A minibinder against the GDSL esterase/lipase At5g45920

The binder covers a patch of helices and neighbouring loops on the plant GDSL esterase/lipase At5g45920, where leucines and prolines lie among histidines and charged side chains. None of these binders has been made or assayed, so every structure and binding effect is a prediction.

The target sequence: MMRRKIFLFGDSITEESFSDGGWGASLADLLRRKADMVLRGYSGYNTRWALKVVERVFPVAEEDGGDSPAAVTVFFGANDACLPERCSGFQHVPLHEYKQNLRSIVSFLKNRWPQTAIILITPPPIDEEARLRYPYIENTTGLPERTNEVAGLYAKACIAVAEECQISVTDLWSKMQQIPNWQTECLWDGLHLSRVGNKVVFEEVAKKLKEEGIGAEDLAVDLPLIEDVDPKDPLKSFDEF

The starting binder, 72 residues long: MTKFEQGLEALDLMEEYGLEEFNGADEALLIAAVEAKSPEEFVESLADFFEENDGPEPYKEFIEDLREALAR

Computed backbone of the complex, before any changes:
Amino acid sequence: MMRRKIFLFGDSITEESFSDGGWGASLADLLRRKADMVLRGYSGYNTRWALKVVERVFPVAEEDGGDSPAAVTVFFGANDACLPERCSGFQHVPLHEYKQNLRSIVSFLKNRWPQTAIILITPPPIDEEARLRYPYIENTTGLPERTNEVAGLYAKACIAVAEECQISVTDLWSKMQQIPNWQTECLWDGLHLSRVGNKVVFEEVAKKLKEEGIGAEDLAVDLPLIEDVDPKDPLKSFDEF
Amino acid sequence: MTKFEQGLEALDLMEEYGLEEFNGADEALLIAAVEAKSPEEFVESLADFFEENDGPEPYKEFIEDLREALAR
Repeated sequence: MMRRKIFLFGDSITEESFSDGGWGASLADLLRRKADMVLRGYSGYNTRWALKVVERVFPVAEEDGGDSPAAVTVFFGANDACLPERCSGFQHVPLHEYKQNLRSIVSFLKNRWPQTAIILITPPPIDEEARLRYPYIENTTGLPERTNEVAGLYAKACIAVAEECQISVTDLWSKMQQIPNWQTECLWDGLHLSRVGNKVVFEEVAKKLKEEGIGAEDLAVDLPLIEDVDPKDPLKSFDEF
Repeated sequence: MTKFEQGLEALDLMEEYGLEEFNGADEALLIAAVEAKSPEEFVESLADFFEENDGPEPYKEFIEDLREALAR
């Protein structure tokens, strides 16, 4: 029996999720011995680029029971929502295309793994003042490359796609803003997550996994726990796994 | 209706009329969502875009429906 996999598909926020206190690392700890977190984060990606490479990220299963993953998180939109006339405009994806790309990614995953849980995660909220203080590239406009209002519109579009496709979604944009001083508490540069921001994502994704029946209490271990090994005949404990 | 609900309502109506792929329409929606200070200004910004860019025939019906939806 092999451990189930949970794929974390996304952009830089996903790529960095195995940092100290990262939401992917926290999920791996929560589900230790029960599921493997597979990191598929790609810094800077939008849904257009993600769709172009999705077959390479999720290749055809092996003939003999490449087990389907228990879940896939899909976490894109922060880069899609970069405004087209601003310094990161090359990353922009029009709102209707963002919705269509999410539908296509979800359709691909459903066709590949019809029983796998799919969890969308909305873009986070944005601290626009911090984006002006910490630009990634030269910003000649004097305006932030993305805004909280447009990120919110993309977040609501993400939720609409999840409802349409009848899959789970976590409204990170709304949830994170419930934290007092979320701008500085959750976002170290106005976009990327602090420890507190990572904890919000971890708790919301863990909650969705539990609702899908893929929580720590739902998954079996693949090999004996130390407390299940008989100290008087240890190797016998492994004969029935 | 919140600003975000207005933006999504506008996108849904654009899709019903087949306007979402008209060149520049999605961008005009985003600009209106960011810059408009009222639902009326939001609608008029979109109406101006379609008029100035020779929008396809159904845009007038789209704008009228949107104006009614946001006036409620």

The binder's first helix lies against target E149, L153 and K99, while its second meets P84, Y154 and the stretch from P94 to H96. Each mutant is built on the best design so far, the template, and compared with it.

We begin with K to T at position 3, which is predicted to reduce binding. Binder K3, in the first helix, rests against target E149 and forms a salt bridge with it. Threonine has neither the reach nor the charge, a plausible cause, although the mutant cannot be placed reliably on the target.

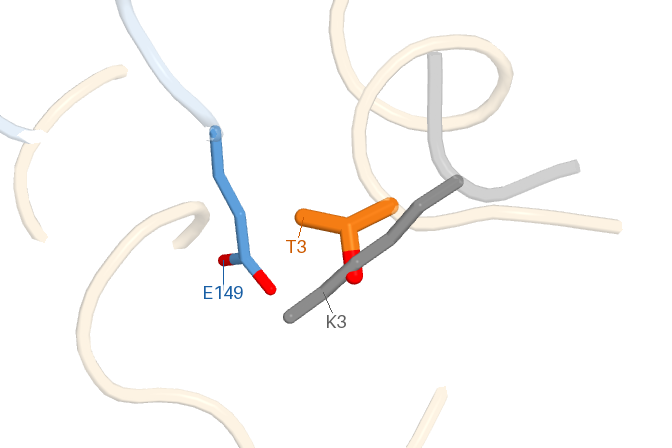
K to T at position 3 beside target E149, with the old side chain gray, the new one orange and the target blue. Here and below, any dashes link polar atoms that lie close in one sampled model; a bond that most other predictions lack is treated as absent in the text.

Following D to P at position 26, predicted binding is reduced. Binder D26, in the second helix, nestles against target P94, L95 and H96, hydrogen bonding to the backbone of the latter two and to the H96 side chain. Proline cannot supply those bonds, which may be why no convincing complex emerges.

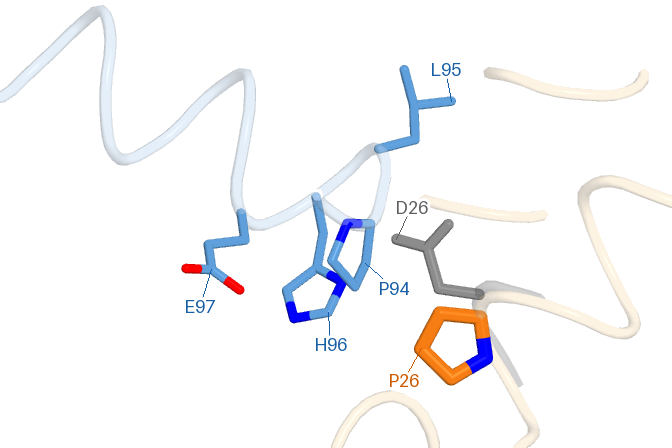
D to P at position 26, with target P94, L95, H96 and E97.

With F to M at position 4, predicted affinity stays about level, and the template keeps phenylalanine. Its ring, on the first helix, lies against target E149, G152, L153 and W173. Methionine reaches the same residues plus K156, so a flexible hydrophobic chain can apparently stand in.

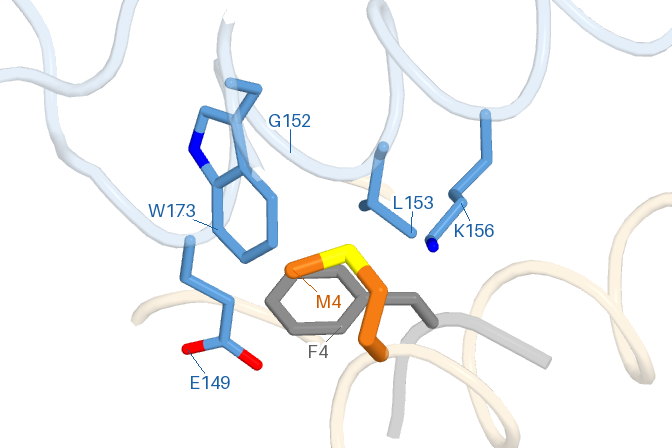
F to M at position 4, with target E149, G152, L153, K156 and W173.

For E to S at position 20 together with V to H at position 34, the prediction is weaker binding. Binder E20, in the loop between the helices, leans on target H96, while V34 in the second helix grazes target T147, E149 and V150. The mutant's placement is uncertain, and either edit could be responsible.

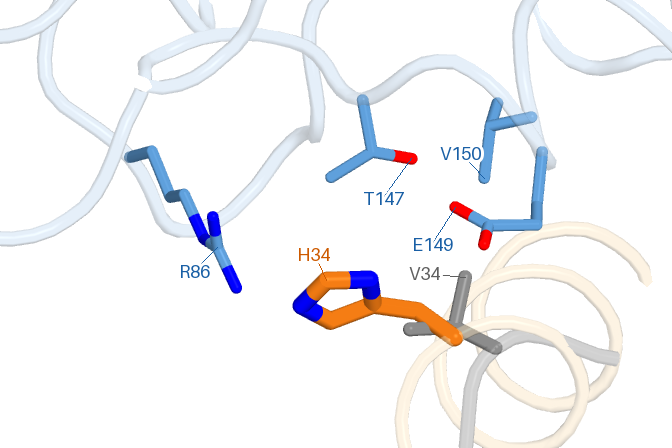
V to H at position 34, with target R86, T147, E149 and V150.

After E to V at position 27, predicted binding falls sharply. Binder E27, in the second helix, touches target P84 but sits near the like charge of E85. Removing that charge is evidently not enough. Perhaps the site needs a polar group, though there is no dependable pose to check.

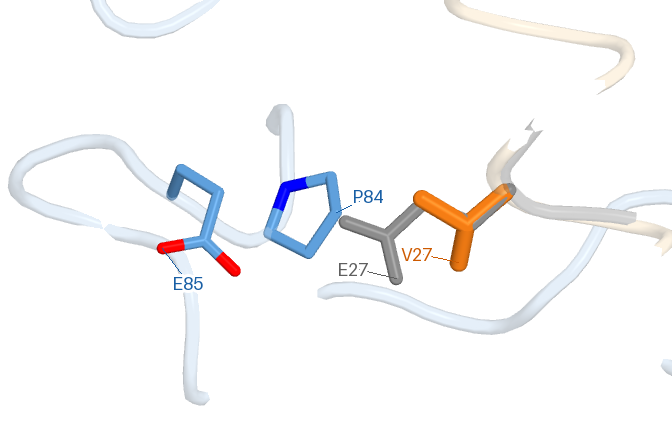
E to V at position 27, overlaid on the template's pose, with target P84 and E85.

With L to I at position 8, predicted affinity improves greatly, and this mutant becomes the template. Both side chains contact target L153, K156 and A157 from the first helix. Elsewhere, binder V34 gains packing against target E149 as K3 loses it, and binder L30 leaves target Y154. These small rearrangements do not explain so large a gain.

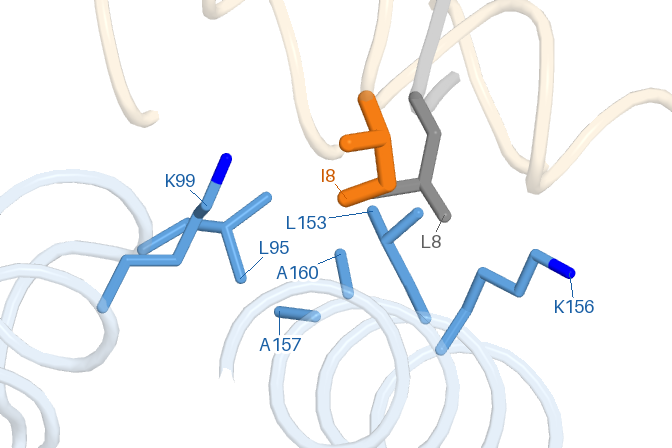
L to I at position 8, with target residues including L153, K156 and A157.

Next is K to H at position 3, predicted to weaken binding greatly. Histidine touches target E149 and hydrogen bonds to it, but the salt bridge goes, as does the contact of binder I8 with target L153. As with threonine, a shorter, largely neutral residue seems a poor substitute for lysine.

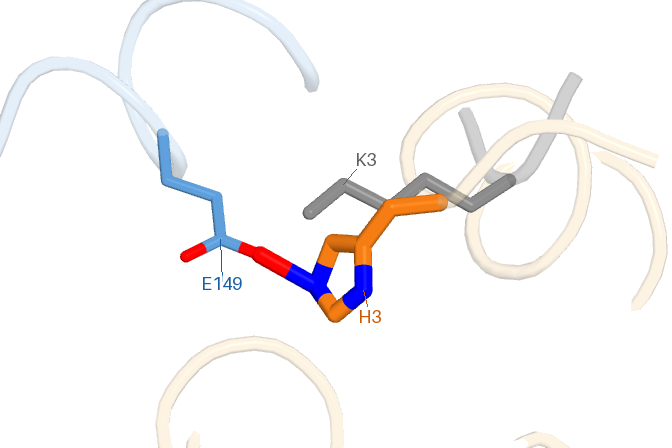
K to H at position 3, with target E149.

Following I to T at position 8, predicted binding is essentially unaltered, and isoleucine stays. Threonine keeps only target K156, and the binder shifts. Its K3 and F4 lose their hold on target E149, while its E15 pairs with target K99 and its L30 meets V150 and Y154. The gains may offset the losses.

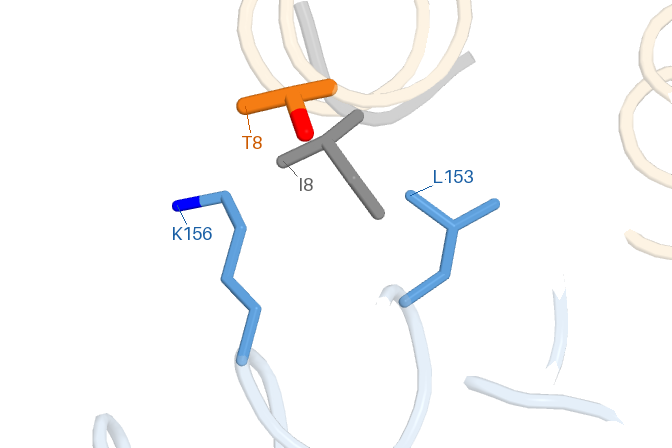
I to T at position 8, with the old binder overlaid on the new pose beside target L153 and K156.

With E to R at position 15, predicted affinity drops far below the template's. Binder E15, in the first helix, only brushes target H96 here, but pairs with target K99 in related designs. A positive charge near that lysine could be repelled, though the mutant gives no trustworthy pose.

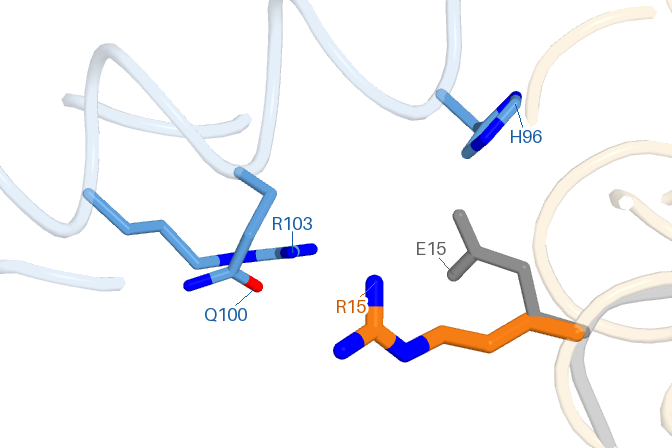
E to R at position 15, overlaid on the template's pose, with target H96, Q100 and R103.

For D to L at position 26, the prediction is much weaker binding. Leucine cannot make the aspartate's hydrogen bonds to target L95 and H96, and the complex is again poorly defined. Taken with proline, this suggests that the carboxylate itself matters.

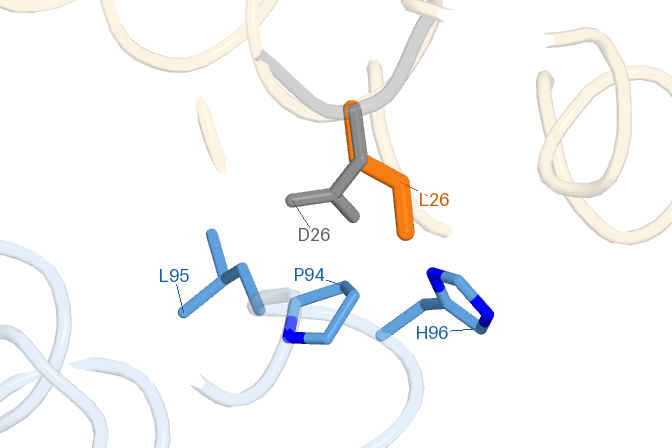
D to L at position 26, overlaid on the template's pose, with target P94, L95 and H96.

After E to D at position 27, predicted binding is greatly enhanced, and the edit is carried forward. Shorter by one methylene, aspartate no longer crowds target E85, fits against P84, H92 and P94, and hydrogen bonds to H92. That bond, impossible for valine's side chain, may explain their opposite outcomes. Binder E15 also pairs with target K99 and binder L30 settles onto V150 and Y154, although binder K3 loses its salt bridge.

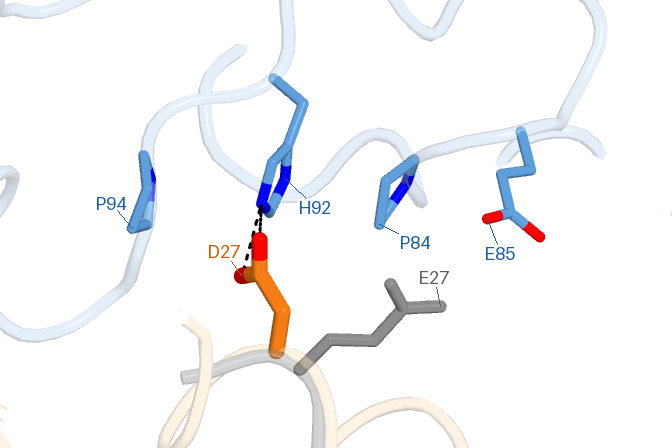
E to D at position 27, with target P84, E85, H92 and P94.

With L to F at position 11 and E to Q at position 20, predicted affinity is diminished. In the first helix, phenylalanine keeps leucine's contact with target L95 and adds K99. Glutamine closes on target H96 and bonds to it through the binder's backbone, while binder E21 loses touch with that histidine. The added contacts leave the decline unexplained, and neither edit can be singled out.

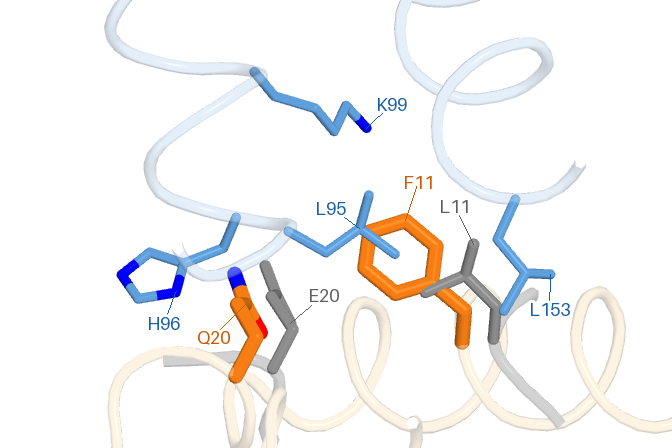
L to F at position 11 and E to Q at position 20, with target L95, H96, K99 and L153.

Turning to E to F at position 21, the prediction is little change, so the template stands. Either loop residue rests on target H96. Binder E20 now joins it there, while binder D26 loses target P94 and its bond to the L95 backbone. The ring seems to offer no net advantage.

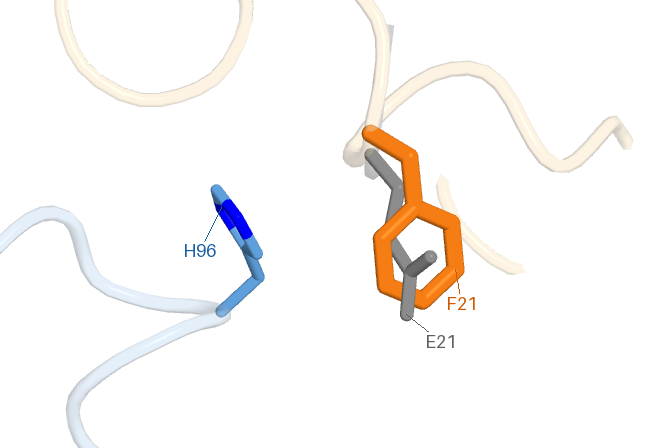
E to F at position 21, with target H96.

Following F to R at position 4, predicted binding is reduced. Arginine keeps target W173 but gives up E149, G152 and L153, and binder I8 also leaves L153. A new salt bridge from binder D12 to target K156 apparently fails to compensate. Since methionine is tolerated, this site probably prefers nonpolar bulk.

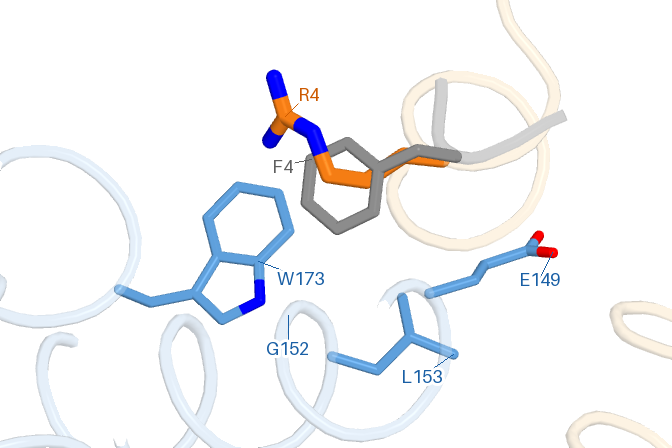
F to R at position 4, with target E149, G152, L153 and W173.

With E to T at position 20 and V to W at position 34, predicted affinity is greatly diminished. In the template, binder E20 skims target H96, and binder V34 sits against L83 and T147. Tryptophan may be too large there, but with paired edits and no reliable pose, that remains a guess.

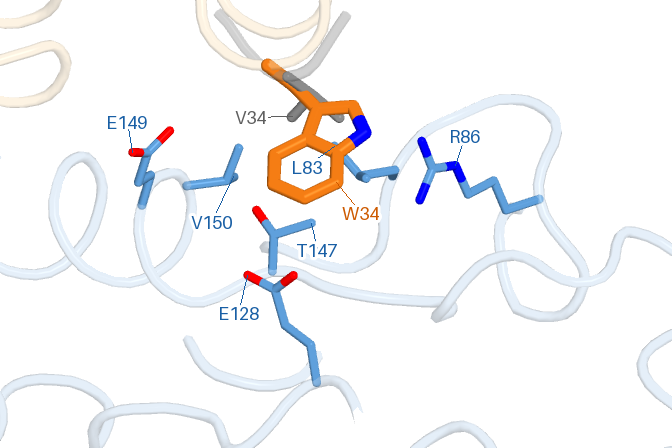
V to W at position 34, with target residues including L83, R86 and T147.

For L to V at position 11, the prediction is stronger binding, and valine enters the template. It preserves the contact with target L95, while binder K3 comes to rest on target E149 and binder E20 on H96. A smaller side chain may let its neighbours seat better, consistent with the poorer mutant that contains phenylalanine here.

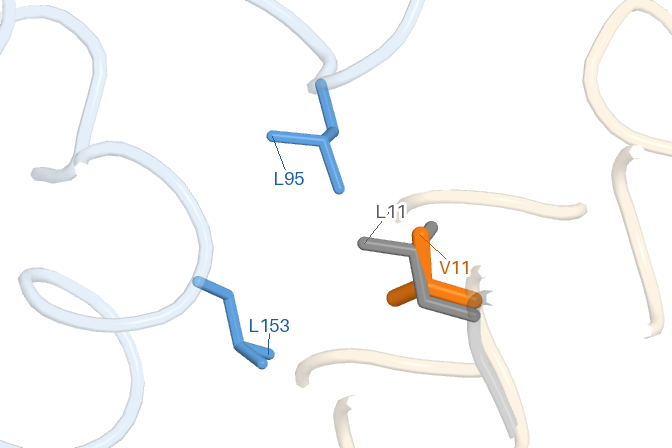
L to V at position 11, with target L95 and L153.

After I to L at position 8 together with A to L at position 33, predicted binding is enhanced, and both edits are kept. The restored leucine contacts target L153 and K156, just as isoleucine does. In the second helix, binder A33 grazes target E149, and L33 adds only a light touch on L153, while binder I31 gains target P84. The earlier preference for isoleucine makes position 33 tempting to credit, but the background has changed and no mutant isolates it.

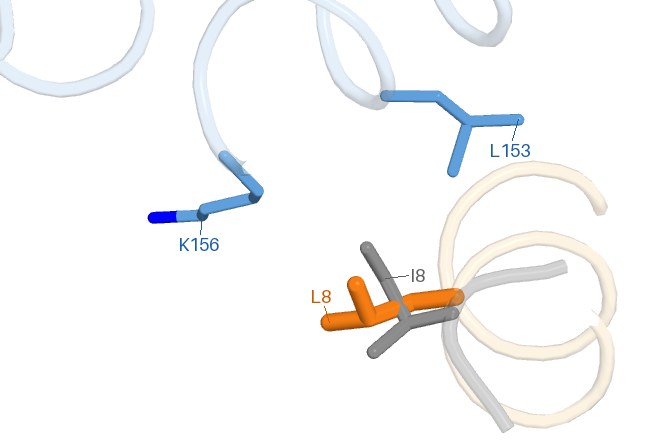
I to L at position 8, with target L153 and K156.

This design is the best overall and is predicted to bind far better than the start, from which it differs by V11, D27 and L33. Its sequence is: MTKFEQGLEAVDLMEEYGLEEFNGADDALLIALVEAKSPEEFVESLADFFEENDGPEPYKEFIEDLREALAR

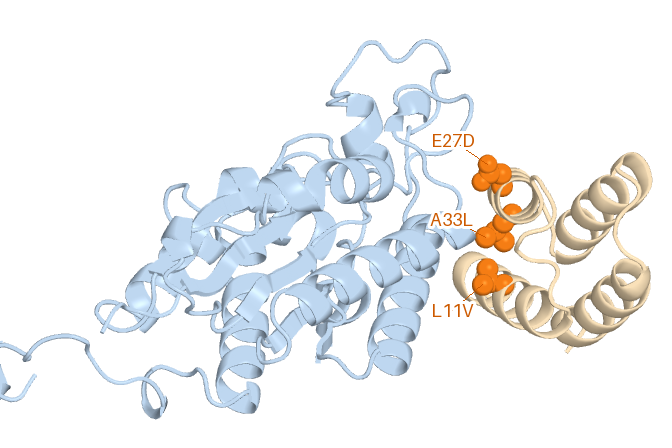
The final complex, with the target pale blue, the binder pale orange and the side chains that differ from the start as orange spheres.

Against this target, the predictions favor adjacent aspartates at binder positions 26 and 27, the first bonding to target L95 and H96, the second to H92 while avoiding E85. They favor a large nonpolar residue at position 4 against target L153 and W173, and a compact one at 11 against L95. Lysine at 3 near target E149 and glutamate at 15 facing K99 are worth keeping. Binder L30, I31 and V34 supply further hydrophobic contact, though none is varied alone, and L33 is supported only alongside L8. Position 21 tolerates an acid or a ring, and the best choice at 8 may depend on its surroundings. The predictions disfavor nonpolar replacements for the aspartates, arginine at 4 or 15, threonine or histidine at 3, and bulky residues at 11 or 34 combined with the loss of binder E20.